Student: The target is a response regulator from Polymorphobacter, possibly just one domain, and the binder is a nanobody. How does the starting design sit?

Target: MENIVPNATTILVVDDEALIADMVCDALTDSGFEVVVANDGGEALSMIAMNPHIHALVTDINMGAGADGWHVARCAREACPCIPVVYTTGGAAHEWVRHGVNGSILVVKPFHVDRIVSALNQLLNGLPTTH

Starting nanobody: QVQLVETGGGLVQPGGSLRLSCTASGFTFSEFYMTWYRQAPGKQRELVAVINTSGSKTNYTDSVRGRFTISRDNTKNMVYLQMNSLKPEDTAVYYCNVMESDSWGQGTQVTVSS

Predicted complex (target, then binder):
């Protein structure tokens, strides 16, 4: 007897530090997600444009020259207006209040990797982000 | 609150080995990924290695892959860097860190010269 395997939820992870992106990817994969990785904002924007089945975005904010995580998230929301967004940052949370897309969650570094997983599950299950 | 103390650096000949140690306190060590960074004179600090919470998964920058091994002991709150086949370009101050935090120790100097 063969069970139908549900489609995995696909997460786009954007971080210009490839070693960190790979480790986050491994942790998300271990939690049951499919993961695609972009190492800069331009690559992330290309993946968003070419892959309509990205279900959530995890993005670092500061990625050197080019598009930053604020820009990537806005473009993702233009393609999919309700796409869950988790930002990761080492900076102050006040910029997130001003620039973060509605309903996003901010995970401040240093982070417990479980907090990224918890944030994704909260957003993907439709739970309120007001807490 | 986070405190990181690096030891084990020294002067070594090319091809030699060193084992660096880092004692961590001020956080629940076993819940966080740990990293090693290095900084050569006049250069920016660069990430060298990362290890997950259990130590089951690791990653390395290309210039050290196959030569350096990161490990951890969650019972002792320690992270290690075994450095083999050392080259002069490995000369730097080495720092451990809790995944991308702003809390740094004094580091430990590694000098590779003939």

Tutor: Numbering each chain sequentially, the nanobody's CDR2 and framework Leu47 cover the target helix bearing Leu19, Ile20 and Met23. CDR1 and CDR3 meet the target's loop from Lys109 to His112, with CDR3 also reaching Ile20. All structures and binding effects here are computed, and none has been tested experimentally.

Student: What does N59I+M99V do to the nanobody?

Tutor: It is predicted to bind far worse than the start. Asn59 in CDR2 lies against the target's Leu19 and Met23, and Met99 in CDR3 against Ile20 and Phe111. Stiff, branched replacements may fit poorly, but the candidate cannot be placed reliably.

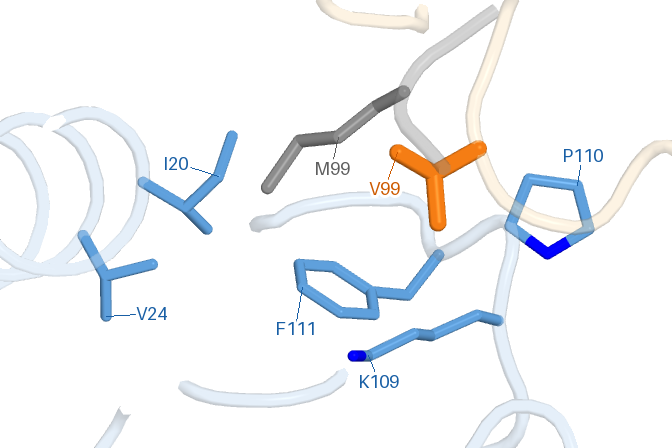
M99V overlaid on the starting pose near target Ile20 and Phe111, with old side chains gray, new ones orange and target residues blue. These views use one predicted model apiece and draw its polar contacts as dashes; the text counts only contacts that most of the models share.

Student: And V98S+S101D?

Tutor: Predicted binding is worse. Both original CDR3 residues rest on the target's Pro110. The new pose is uncertain, though more polar groups may suit that nonpolar ring less.

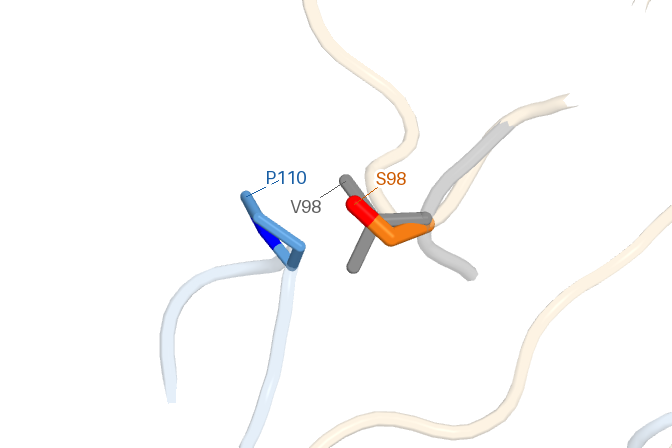
V98S overlaid on the starting pose beside target Pro110.

Student: How about Y33W+E100D?

Tutor: This is predicted to impair binding. Tyr33 in CDR1 touches the target's Met23 and Val113, while Glu100 in CDR3 forms a salt bridge with target Lys109. Tryptophan might crowd its site or aspartate fall short, but no dependable pose settles it.

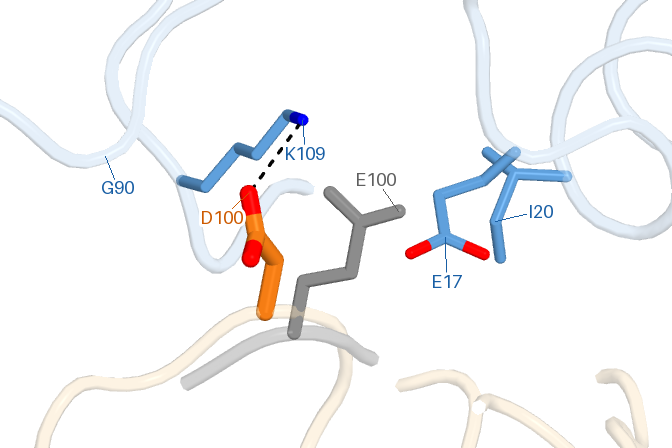
E100D with target Glu17, Ile20, Gly90 and Lys109.

Student: What about K57R+S101M?

Tutor: The candidate is predicted to bind worse. Lys57 in CDR2 pairs with the target's Asp30, and arginine keeps that charge; methionine adds bulk by target Pro110. With the placement unclear, the loss goes unexplained.

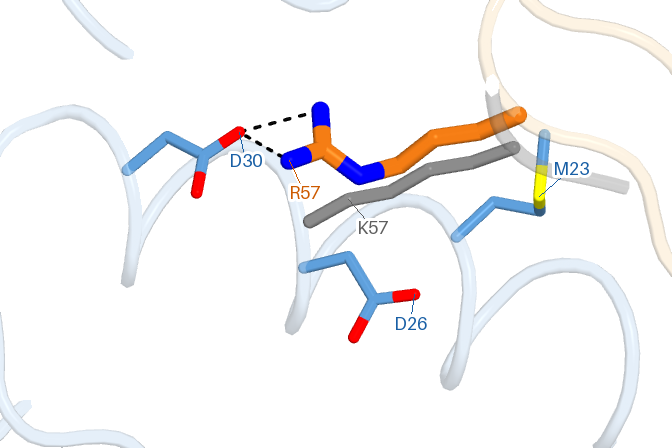
K57R with target Met23, Asp26 and Asp30.

Student: What happens with Y33S+N59S?

Tutor: Predicted binding is much worse. Both original side chains cover the target's Met23, so small serines may leave it exposed, although there is no trustworthy pose to confirm that.

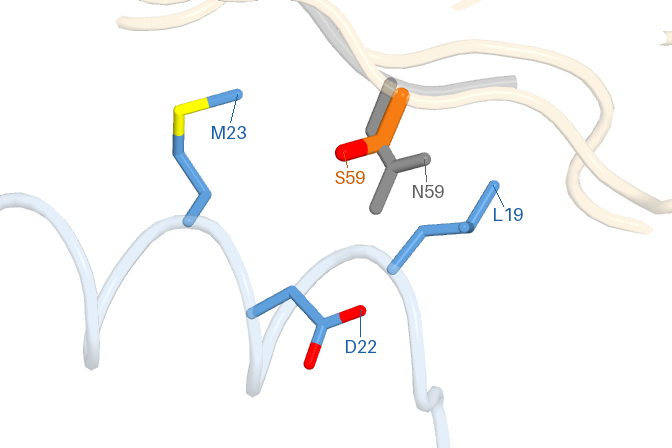
N59S with target Leu19, Asp22 and Met23.

Student: And F32Y+V98R?

Tutor: This is predicted to bind far better, and becomes the current lead. In CDR1, Tyr32 keeps phenylalanine's contacts with the target's Phe111 and His112, adds Pro110, and hydrogen-bonds to His112. Arg98 touches Pro110 as valine did, and the nanobody's Glu100 gains Phe111. Fuller coverage of this loop probably helps, but neither change is tested alone.

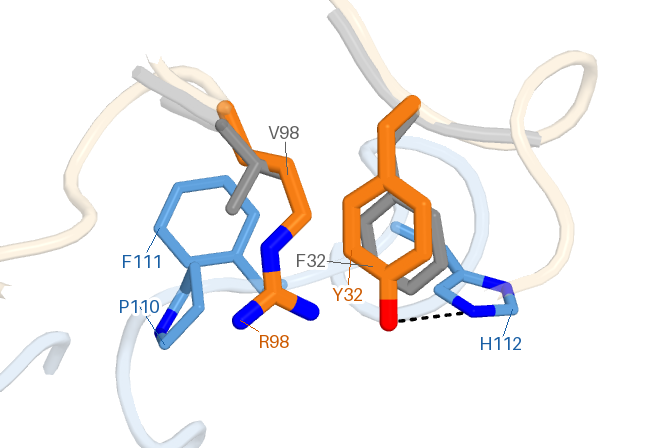
F32Y+V98R with target Pro110, Phe111 and His112.

Student: What does E100D+S101N do on that background?

Tutor: It is predicted to impair binding severely. The pose is unresolved, but shortening Glu100 could weaken its salt bridge to the target's Lys109 while keeping a negative charge near target Asp15. Asn101, replacing the serine against target Pro110, may also contribute.

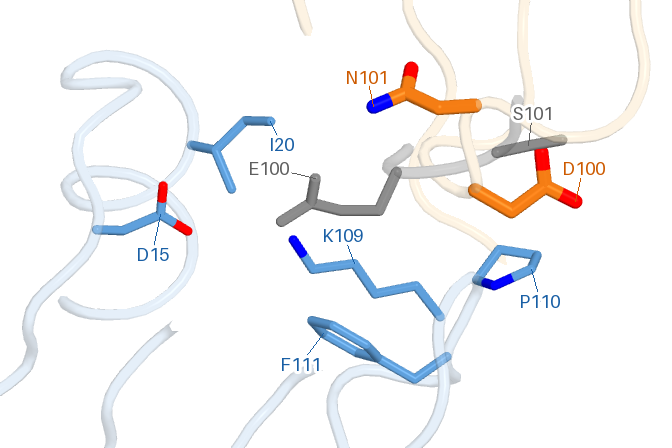
E100D+S101N overlaid on the preceding lead's pose near target Asp15, Lys109 and Pro110.

Student: How does Y32W+E100Y fare?

Tutor: It is predicted to improve binding, and both changes carry forward. Trp32 keeps tyrosine's contacts, including the hydrogen bond. Tyr100 gives up the salt bridge but still lies against the target's Ile20, Lys109 and Phe111, adds Pro110, and hydrogen-bonds to Asp15. Replacing charge repulsion with that bond plausibly helps, though Trp32 may share the credit.

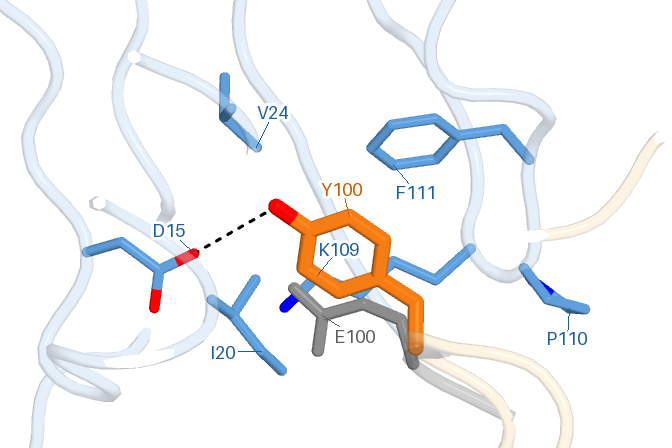
E100Y with target Asp15, Ile20, Lys109 and Phe111.

Student: And E31I+M99F?

Tutor: This candidate is predicted to bind much worse than the current lead. Phe99 reaches beyond the target's Ile20 to Met23, Val24 and Val113. However, Ile31 in CDR1 loses glutamate's hydrogen bond to target His112, and Trp32 loses its own. Extra nonpolar contact apparently fails to compensate, or the ring itself fits awkwardly.

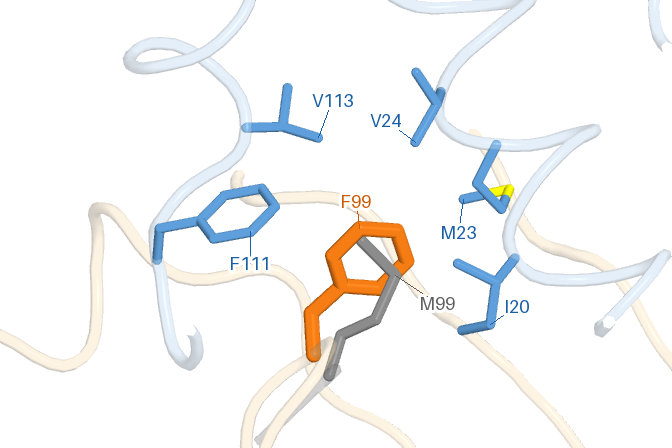
M99F with target Ile20, Met23, Val24, Phe111 and Val113.

Student: What about W32S+V50M?

Tutor: Predicted binding suffers greatly. Serine removes the ring covering the target's Pro110, Phe111 and His112, and methionine may crowd target Met23, which Val50 in CDR2 touches. Both are inferences, since the placement is unreliable.

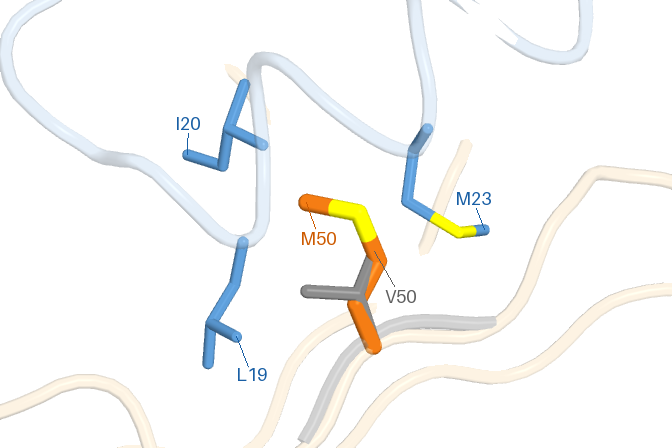
V50M overlaid on the lead's pose near target Leu19, Ile20 and Met23.

Student: And R98I+Y100V?

Tutor: The pair is predicted to bind far worse. Arg98 only grazes the target's Pro110 by now, whereas valine lacks Tyr100's reach and its hydroxyl for bonding to target Asp15. That makes position 100 the likelier cause, though the pose is doubtful.

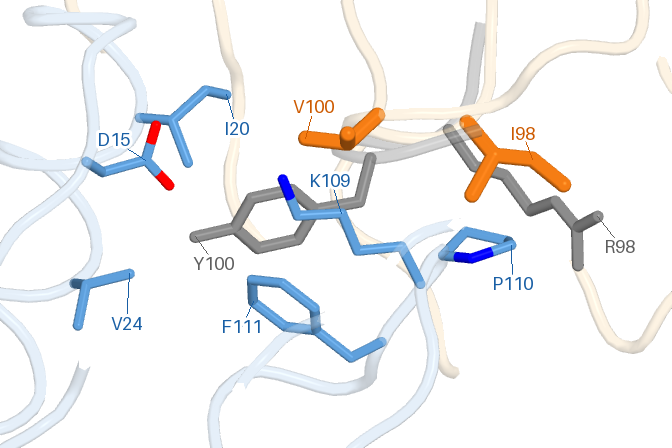
R98I+Y100V with target Asp15, Ile20, Pro110 and Phe111.

Student: What does Y33I+N52E do?

Tutor: It is predicted to impair binding sharply, with no clear pose. Isoleucine may not span the target's Met23 and Val113 as Tyr33 does. In CDR2, Asn52 just brushes Met23, and glutamate would bring negative charge toward an already acidic helix.

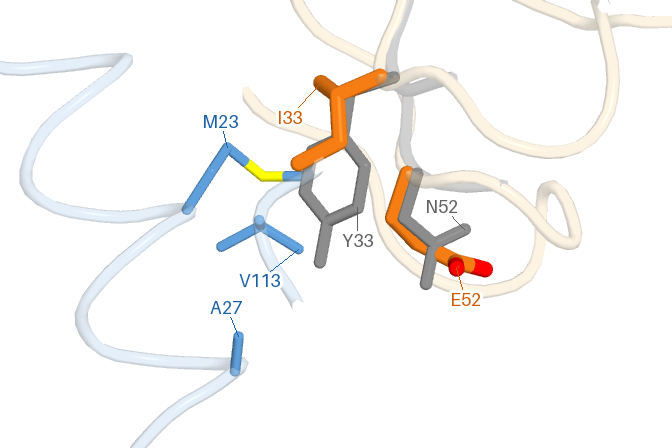
Y33I+N52E with target Met23, Ala27 and Val113.

Student: How about Y33R+N59H?

Tutor: This is predicted to bind better, and becomes the current lead. Arg33 keeps the target's Met23 and Val113, presumably through its long carbon chain. His59 keeps Met23, trades Leu19 for Asp22, and hydrogen-bonds to Asp26. Elsewhere, the nanobody's Val50 gains Leu19, Asn52 and Met99 settle against Met23, and Tyr100 and Ser101 ease off Pro110. Both new residues may suit the acidic helix, but their effects cannot be separated.

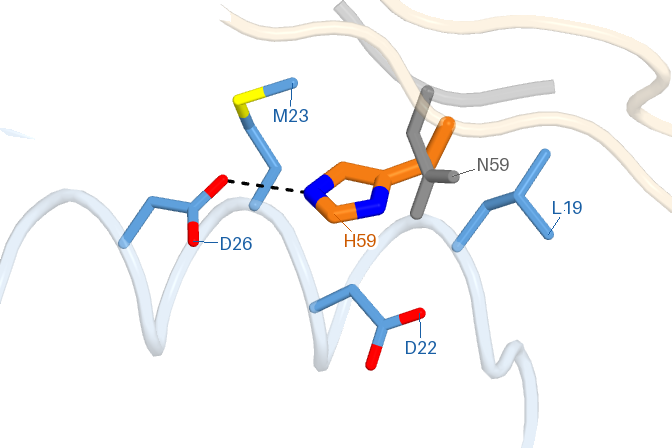
N59H with target Leu19, Asp22, Met23 and Asp26.

Student: And E31D+Y100D?

Tutor: Predicted binding is far worse. In the current lead, Glu31 rests against the target's His112, and Tyr100 nestles among target Ile20, Val24, Lys109, Phe111, Val113 and Ile116, with a backbone-to-backbone hydrogen bond to Phe111. The new pose is uncertain, but a short, charged aspartate seems ill suited to that mostly nonpolar pocket.

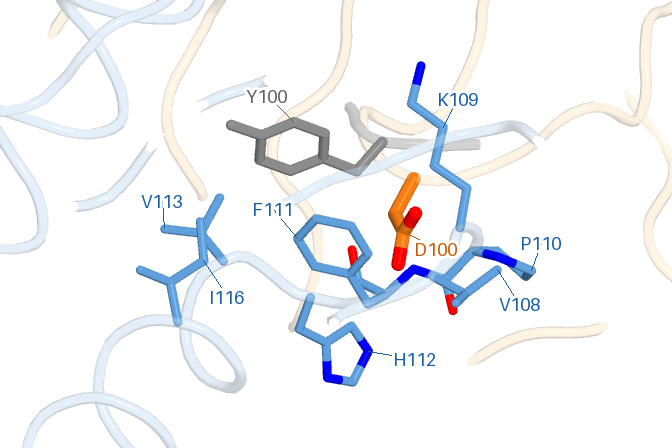
Y100D overlaid on the lead's pose near target Lys109, Phe111, Val113 and Ile116.

Student: What happens with R33M+S101Y?

Tutor: It is predicted to bind much worse. Met33 keeps arginine's contacts with the target's Met23 and Val113, and Tyr101 leans on Pro110, which serine only skimmed. Meanwhile, the nanobody's Asn52 loses Met23, Met99 loses Val113, and Tyr100 loses Val24. The lost charge or the added bulk may unsettle the fit; the contacts do not say which.

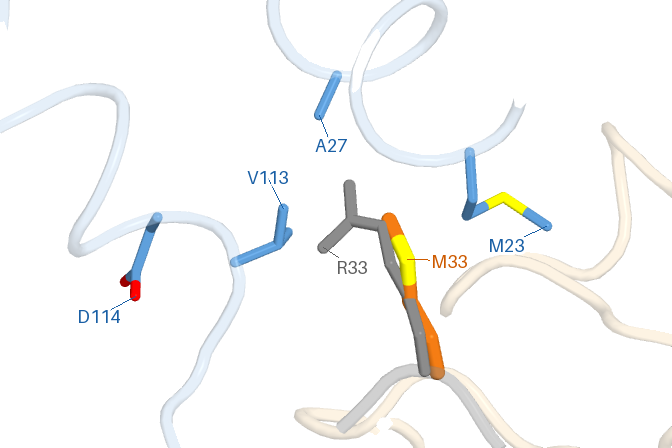
R33M with target Met23, Ala27, Val113 and Asp114.

Student: Which design is best overall?

Tutor: The one carrying F32W+Y33R+N59H+V98R+E100Y. It is predicted to bind far better than the start, with a confidently modelled interface.

Final nanobody: QVQLVETGGGLVQPGGSLRLSCTASGFTFSEWRMTWYRQAPGKQRELVAVINTSGSKTHYTDSVRGRFTISRDNTKNMVYLQMNSLKPEDTAVYYCNRMYSDSWGQGTQVTVSS

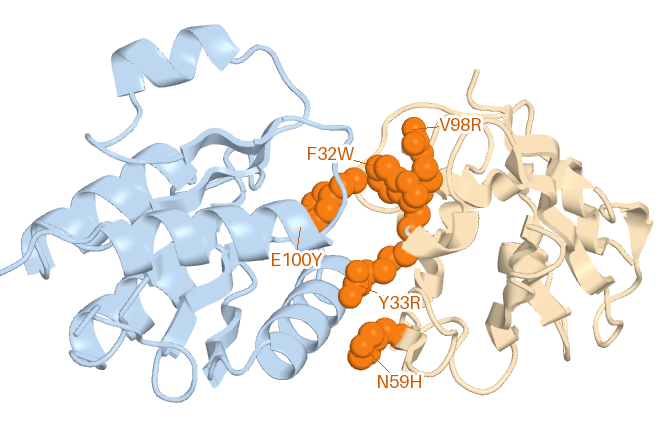
The final complex, with the target pale blue, the nanobody pale orange and side chains that differ from the start as orange spheres.

Student: So what does this target want from a binder?

Tutor: The predictions favor a large, hydrogen-bonding aromatic at nanobody position 32, against the target's Pro110, Phe111 and His112, and tyrosine at 100, in the pocket by target Ile20 and Phe111. They favor a long side chain at 33, here arginine, across target Met23 and Val113, together with histidine at 59 bonding to target Asp26.

Around these, the nanobody's Leu47, Val50 and Met99 cover the helix's nonpolar face, Glu31 meets target His112, and Asp102 forms a salt bridge with target Lys109. Arg98 arrives in an improved candidate but has no clear final contact.

The predictions disfavor small residues at 32, 33 and 100, especially aspartate at 100, and no candidate replacing Met99 or Ser101 improves. Because every change comes paired with another, these preferences for individual positions remain inferences.